Client: The target is dTTP/UTP pyrophosphatase from unclassified Deltaproteobacteria, possibly just one domain of it.

Target sequence: MKKLILASASPRRKELLHEAGYFFEIRKSLIQETLNPNLSPKENAIALAKQKAFDVSQRNQGIILAADTLVVVQNHVLGKPKDLKEACHMLSLLSGNTQEVITGFCVFDTDTQNSVCNAVSTKIIFRKLTEEEIKNYVETEKPLDKAGAYAIQEKGDAFIEKMEGSVSNVVGLPMEEVGKILETFGILRGG

Starting minibinder: EEEESDEEEEREFKRTLRRFRRAFRRGNVRLMIRIFRRYLRRSRNEKYQYRFLFAYLLYFFFQ

Here is the predicted structure of the unmutated complex.
Amino acid sequence: MKKLILASASPRRKELLHEAGYFFEIRKSLIQETLNPNLSPKENAIALAKQKAFDVSQRNQGIILAADTLVVVQNHVLGKPKDLKEACHMLSLLSGNTQEVITGFCVFDTDTQNSVCNAVSTKIIFRKLTEEEIKNYVETEKPLDKAGAYAIQEKGDAFIEKMEGSVSNVVGLPMEEVGKILETFGILRGG
Amino acid sequence: EEEESDEEEEREFKRTLRRFRRAFRRGNVRLMIRIFRRYLRRSRNEKYQYRFLFAYLLYFFFQ
């Protein structure tokens, strides 16, 4: 049986594969992860996953699983806000819109050079938020001390109205689809 | 009764979120993932599921 190699240092992806019952090794990709502005976010996620798998394949033999996850609203890849003004702007973008968590993945067999690459999107739909809700949230839920994060939405209605798609995709890997593809490469749970 | 069930769910949400925060402060990503996934699987109320989902997104994607 060929060995499974996870081409990711993500603790979240490691935990997903482990809980699903796979035996695998971890080999971190050495590529510089750069978004191509000429590609859609979905295309970028696939391209980055493919680059990671190919890079790891240069030094390893087996079935390589690589992935890349982007968080997107209105074709903008979201980053961490620098200050309260940016946090308000981010929430204003999300208000009444759909956020997507897009994971591109690639499964690559180093012996045959066969690969399957695809992307999975989970949609997170936000209700309309008032300016007061956004301001109150950002001002009240500021980062806690240096050890902390803080509770979000302890008061009022949830900001997220609906989630459509895979929960494991939000965590880091769309295990429903990844599991199917791994099986076609001869990788089964429990070895 | 709906009102008592809602209060019970609110207490469970708050308790779960405190456990999640403690795991975060300790750097225990494995535990954070298990708490998050279990809560979403077992919670009966989408309102609390989505409140916790937003907390997860903040801890991993927006901060």
């Amino acid at each position: 049986m060929k060995k499974l190699i996870l081409a990711s240092a993500s603790p979240r992806r490691k935990e997903l594969l482990h809980e699903a019952g796979y035996f695998f090794e971890i080999r971190k990709s050495l590529i510089q992860e750069t978004l191509n502005p000429n590609l859609s976010p979905k295309e970028n996620a696939i391209a980055l996953a493919k680059q990671k798998a190919f890079d790891v394949s240069q030094r390893n033999q087996g079935i390589i699983l690589a992935a890349d996850t982007l968080v997107v609203v209105q074709n903008h890849v979201l980053g961490k806000p620098k200050d309260l003004k940016e946090a308000c702007h981010m929430l204003s973008l999300l208000s009444g819109n759909t956020q997507e968590v897009i994971t591109g993945f690639c499964v690559f067999d180093t012996d045959t050079q066969n690969s399957v690459c695809n992307a999975v999107s989970t949609k997170i739909i936000f209700r309309k938020l008032t300016e007061e809700e956004i301001k109150n949230y950002v001002e009240t839920e500021k980062p806690l001390d240096k050890a902390g994060a803080y509770a979000i939405q302890e008061k009022g209605d949830a900001f997220i109205e609906k989630m459509e798609g895979s929960v494991s995709n939000v965590v880091g890997l769309p295990m429903e689809e990844v599991g199917k593809i791994l099986e076609t490469f001869g990788i089964l749970r429990g070895g | 009764e709906e009102e008592e069930s809602d209060e019970e769910e609110e207490r469970e949400f708050k308790r779960t979120l405190r456990r999640f925060r403690r795991a975060f402060r300790r750097g225990n990503v494995r535990l954070m993932i298990r708490i998050f996934r279990r809560y979403l699987r077992r919670s009966r109320n989408e309102k609390y599921q989505y409140r916790f989902l937003f907390a997860y997104l903040l801890y991993f994607f927006f901060q």

Consultant: The structures and effects we discuss all come from prediction, and real binding may differ.

Client: Binder R21 touches target Y150 and pairs with E154, while R37 touches target L16 and V171 and pairs with E19. How would binding shift with R21→E and R37→Y?

Consultant: It would probably not shift. Both salt bridges go, but Y37 adds packing on target V167 and S168, and binder R38 takes over pairing with E19. Gains may offset losses. The starting design remains the running best.

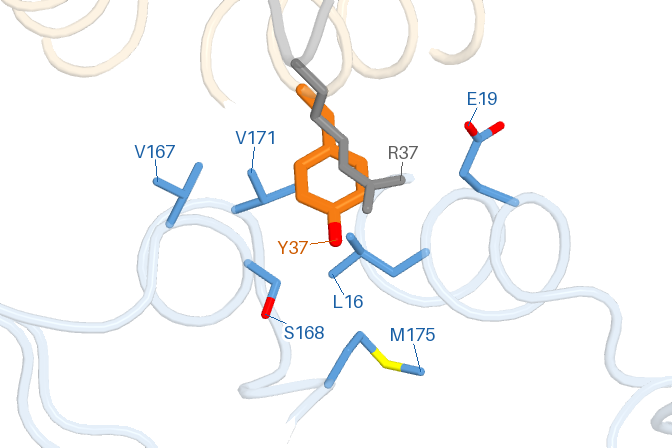
R37→Y near target L16, E19 and V167, with old side chains gray, new ones orange and target residues blue. The close-ups each come from a single predicted structure, whose polar contacts are dashed; the text follows the consensus of the predictions, so the two can differ.

Client: I'm tempted to drop V29→E with I33→T. V29 touches target P11, and I33 touches R12, E15 and V171. Would I miss a better binder?

Consultant: Yes, keep it; predicted binding improves. E29 holds P11 and adds a salt bridge to target R12, while T33 retains E15 and V171. Polar side chains plausibly suit this charged patch. Both changes carry forward.

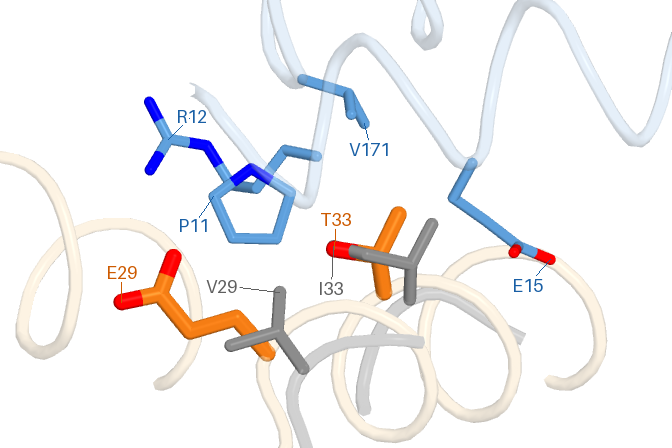
V29→E and I33→T beside target P11, R12 and E15.

Client: Binder Y56 rests on target V171, and F61 on T69, V71 and V170. Does the Y56→F, F61→Y variant bind less well than the running best?

Consultant: No, it is predicted to bind better. F56 covers both V170 and V171, while Y61 hydrogen-bonds to target R12 and the V170 backbone. The pair seems to remove a hydroxyl from a greasy spot and add one where it has partners. Both are retained.

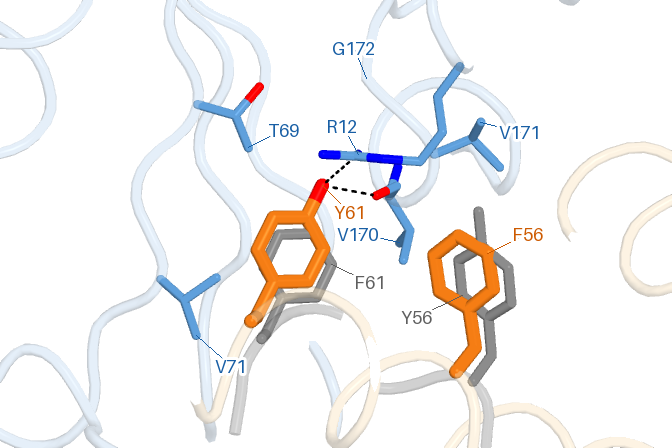
Y56→F and F61→Y near target R12, V170 and V171.

Client: Binder F13 touches target I152, R34 pairs with E15, and R21 and Y59 hydrogen-bond to the G148 backbone. What would F13→M, R21→Y, R34→H and Y59→V do?

Consultant: Binding would probably hold level. M13 and V59 have no steady contacts, Y21 touches target A149, and H34 hydrogen-bonds to E19. The old contacts seem replaceable, but the running best stays.

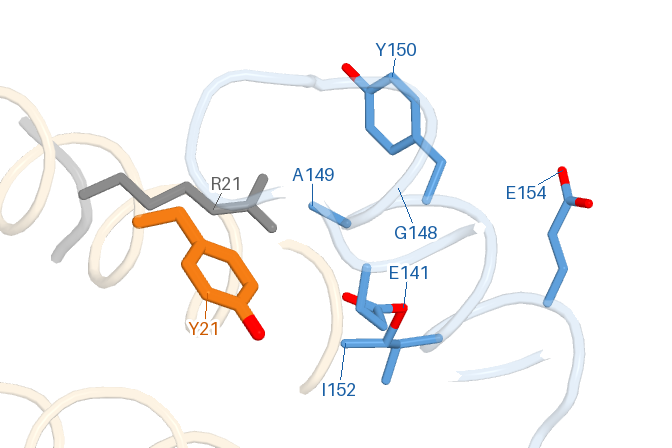
R21→Y beside target G148, A149 and Y150.

Client: Should I drop E10→Y, F54→L, Y59→F and F60→N? E10 grazes target E154, F54 nestles among L91, F126, Y137, F159 and I160, Y59 bonds to G148, and F60 touches R12.

Consultant: Yes, predicted binding declines. L54 keeps only F126 and Y137, F59 loses its hydrogen bond, and Y10 finds no steady partner. N60 bonds to target R12, but Y61 no longer does. An underfilled pocket at 54 is one suspect among several.

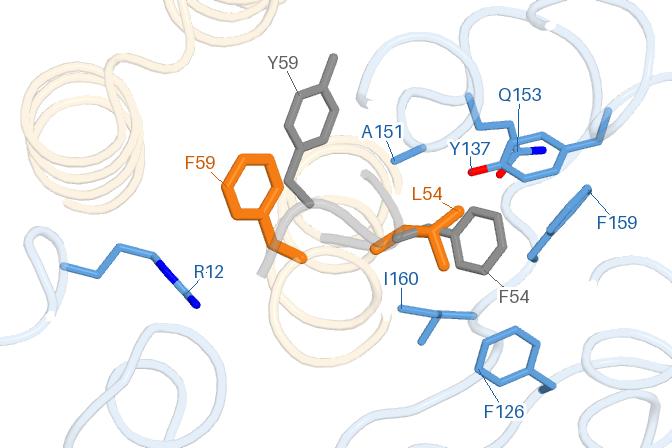
F54→L and Y59→F with target R12, F126, Y137 and I160.

Client: Binder L57 touches target I124, and F60 touches R12. Is the L57→W, F60→Y variant weaker than the running best?

Consultant: Yes, much weaker in the prediction. Y60 still meets R12, but W57 contacts target L94, Q99 and F126 instead. Binder L53 loses I124, and Y61 its R12 bond. The bulky tryptophan may unseat the helix.

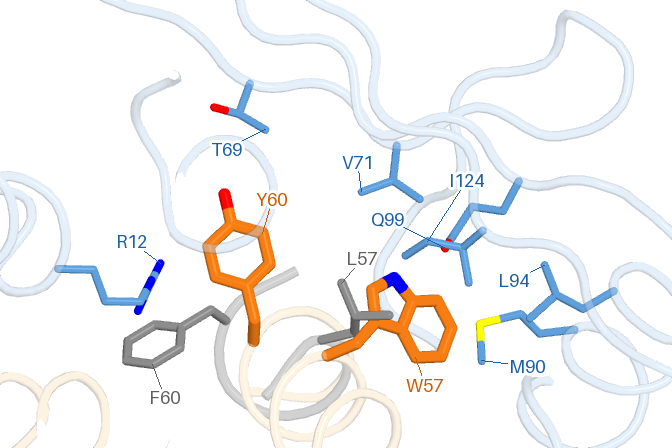
L57→W and F60→Y near target R12, Q99 and I124.

Client: Binder F36 sits on target V171, and F62 on L78, M90, L94 and Q99. How would binding respond to F36→L and F62→L?

Consultant: It would likely weaken sharply. L36 only grazes V171, and L62 loses L94 and Q99. Leucine is hydrophobic too, but probably lacks the reach of these rings.

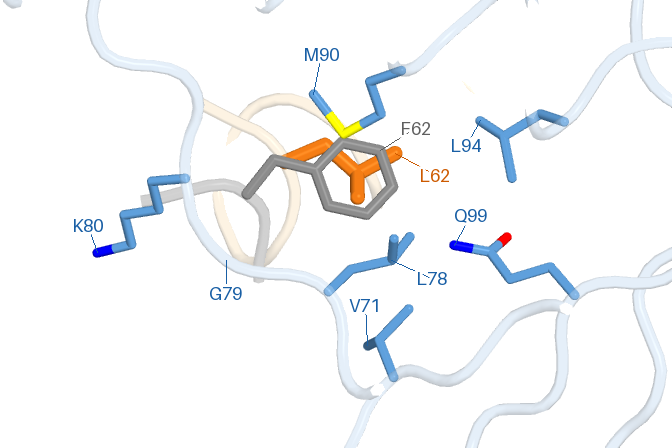
F62→L near target L78, M90, L94 and Q99.

Client: Would dropping Y50→K, A55→E, L57→H and Y61→D cost me a better binder? Y50 lies along target I160 to K162 and bonds to the M163 backbone. A55 has no steady partner, L57 touches I124, and Y61 bonds to R12 and V170.

Consultant: No, predicted binding falls steeply, with no reliable placement on the target. Charged and polar groups probably suit this largely hydrophobic face poorly, though no single change can be blamed.

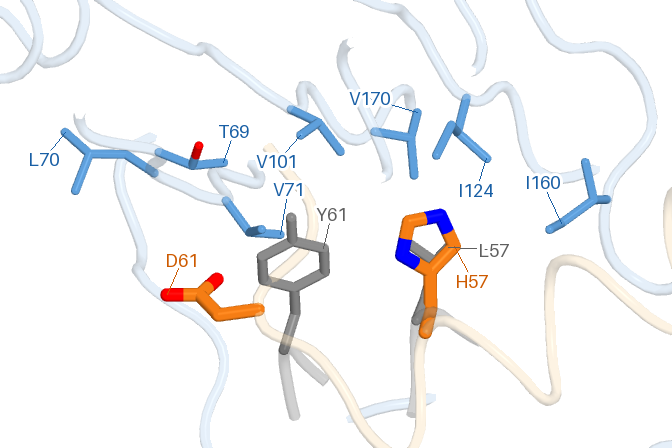
L57→H and Y61→D, overlaid on the earlier pose, near target V71, I124 and V170.

Client: Binder E29 touches target P11 and pairs with R12, and L57 contacts I124. Does E29→G with L57→Q bind less well than the running best?

Consultant: Yes, far less well by prediction, and its position is uncertain. Glycine removes the salt bridge and may loosen the helix, while glutamine brings a polar amide to a greasy site.

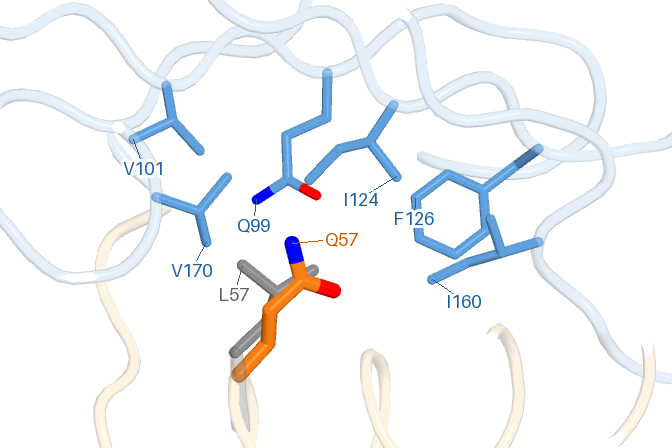
L57→Q, overlaid on the earlier pose, near target V101, I124 and F126.

Client: Binder A55 lacks a steady contact, and L58 brushes target M90, Y137 and A151. How would A55→L and L58→I affect binding?

Consultant: It would probably stay the same. Both reach target Y150, and L55 also touches I152. The contacts don't explain why this extra packing earns nothing. Neither change is kept.

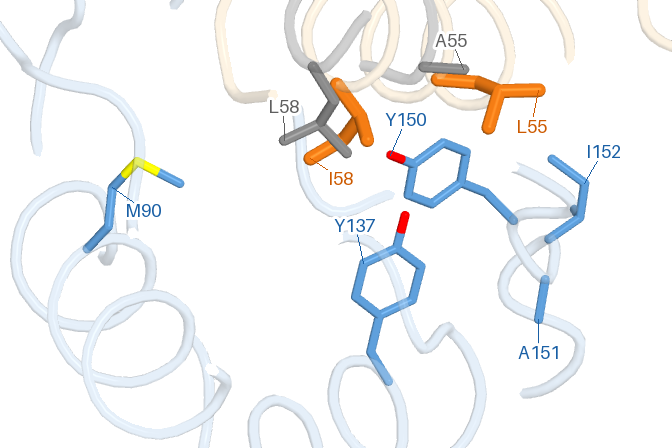
A55→L and L58→I beside target Y150 and I152.

Client: I might drop F13→E, E29→Q, R30→N and Y61→H. F13 touches target I152, E29 pairs with R12, R30 pairs with E15, and Y61 bonds to R12 and V170. Would I miss anything?

Consultant: No, expected binding is far worse, and no dependable binding position emerges. Giving up two salt bridges and two large rings together may simply be too much.

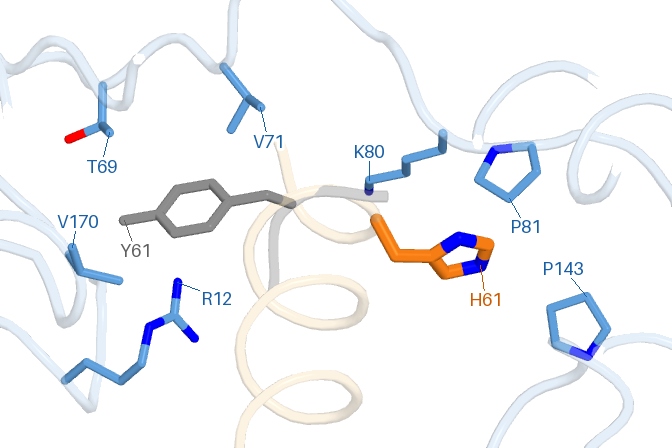
Y61→H near target R12, T69, V71 and V170.

Client: Binder L17 skims target I152, and L58 skims M90, Y137 and A151. Is the L17→I, L58→I variant weaker than the running best?

Consultant: No, it is predicted to bind just as well. I17 settles on I152 and I58 on A151. These lightly engaged positions seem to accept either isomer, and the running best stands.

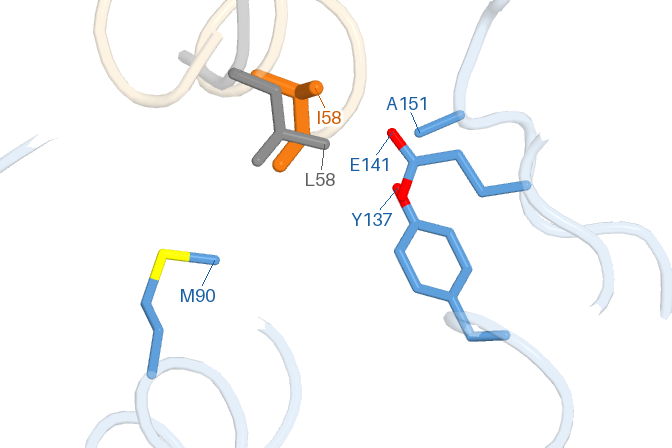
L58→I near target M90, Y137 and A151.

Client: Binder L53 lies against target I124, I160 and M163, while A55 has no steady partner. What happens with L53→E and A55→R?

Consultant: Binding would likely weaken greatly, and the binder cannot be placed with confidence. Burying glutamate among three hydrophobic side chains is a plausible cause, though R55 may contribute.

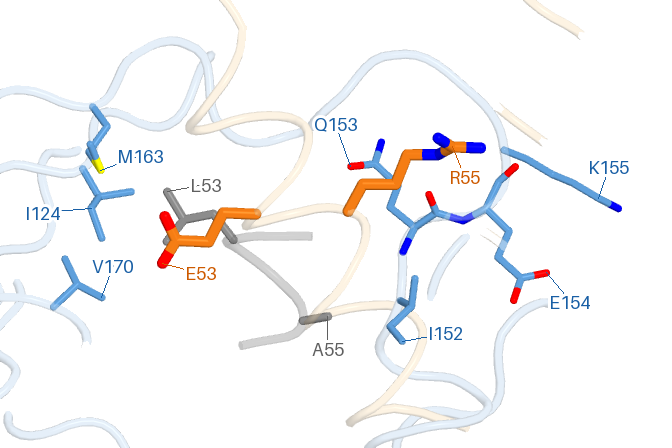
L53→E and A55→R, overlaid on the earlier pose, near target I124, I152 and M163.

Client: Binder F13 touches target I152, and R51 touches A158. Would skipping F13→V with R51→S mean missing an improvement?

Consultant: No, predicted binding drops a long way. V13 has no steady contact, and S51 hardly reaches A158. M13 also lost I152 in a variant that held level, so suspicion leans toward S51, but these small losses don't explain so large a fall.

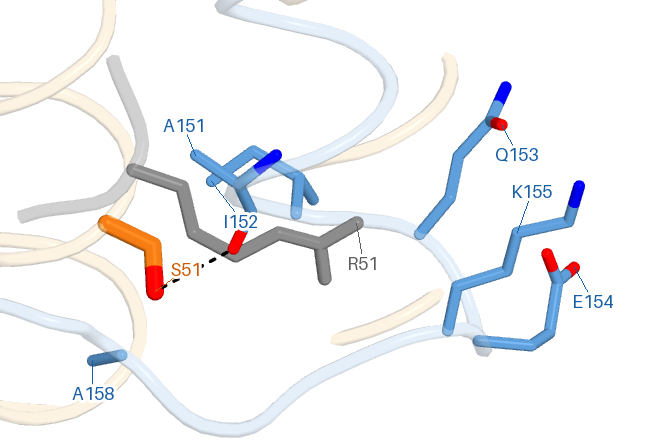
R51→S near target Q153, E154 and A158.

Client: Binder R30 touches target P11 and K14 and pairs with E15, and F60 rests on R12. Does R30→T with F60→W bind less well than the running best?

Consultant: Yes, the prediction is weaker. W60 adds target T69 and V71, but T30 only brushes P11 and E15. The lost salt bridge and packing may outweigh that gain.

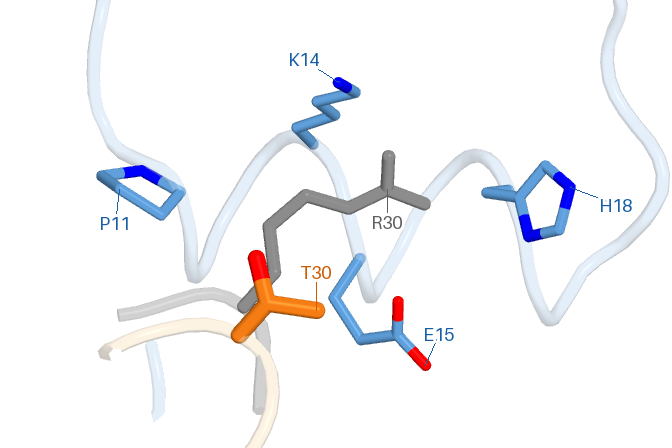
R30→T beside target P11, K14 and E15.

Client: Binder F36 contacts target V171, and L40 contacts V167. How would binding shift with F36→W and L40→I?

Consultant: It would likely weaken. W36 spans both valines, but I40 barely reaches V167. The larger ring or the branched isoleucine may fit this patch less comfortably.

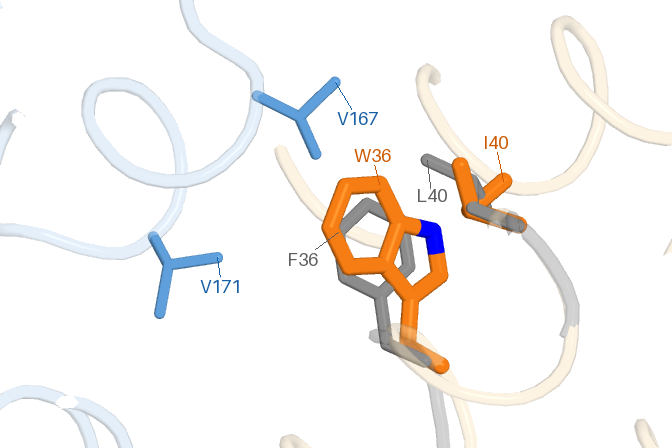
F36→W and L40→I against target V167 and V171.

Client: I'm tempted to drop E4→L, R21→E, R37→Y and L40→M. E4 has no steady contact, R21 bonds to the target's G148 backbone, R37 touches L16 and V171 and pairs with E19, and L40 touches V167. Would I miss a better binder?

Consultant: Yes, keep all four; predicted binding improves. L4 stays uninvolved, E21 touches target I152, Y37 covers L16, E19, V167 and S168, and M40 holds V167. Binder R38 picks up the E19 salt bridge. R21→E with R37→Y was neutral earlier, so the gain may depend on L4, M40 or the changes adopted since.

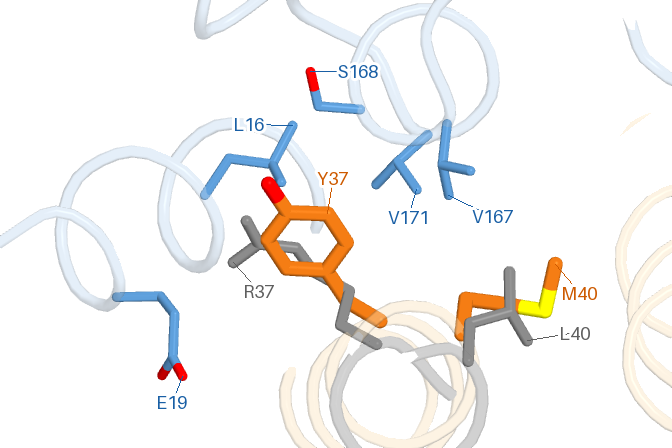
R37→Y and L40→M near target L16, E19 and V167.

Client: Which design is best overall?

Consultant: That last variant, which has a confidently modelled interface and is predicted to bind far better than the start. It carries E4→L, R21→E, V29→E, I33→T, R37→Y, L40→M, Y56→F and F61→Y.

Final sequence: EEELSDEEEEREFKRTLRRFERAFRRGNERLMTRIFYRYMRRSRNEKYQYRFLFAFLLYFYFQ

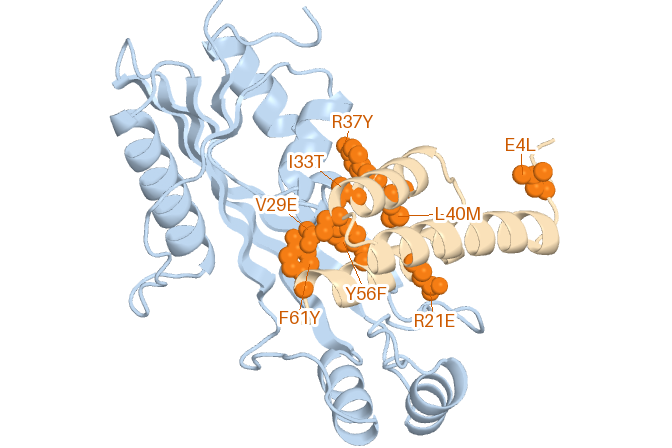
The final complex, with the target pale blue, the binder pale orange and changed side chains as orange spheres.

Client: So what does this target want from a binder?

Consultant: The predictions favor a hydrophobic face on the binder's third helix: Y50 along target I160 to M163, L53 and L57 against I124, F54 in the pocket around F126, and F56 over V170 and V171. Y61 adds hydrogen bonds to target R12 and V170, with F62 reaching M90 and L94.

On the second helix, they favor F36, Y37 and M40 around target V167, with polar residues toward the charged edge: E29 and T33 near target R12, and arginines facing E15 and E19. Binder positions 21, 58 and 59 look more forgiving.

Changes came in groups, so individual lessons are inferences. Still, the predictions argue against charged or polar residues at 53 and 57, tryptophan at 57, smaller side chains at 36, 54, 61 and 62, and shortening R30 or R51.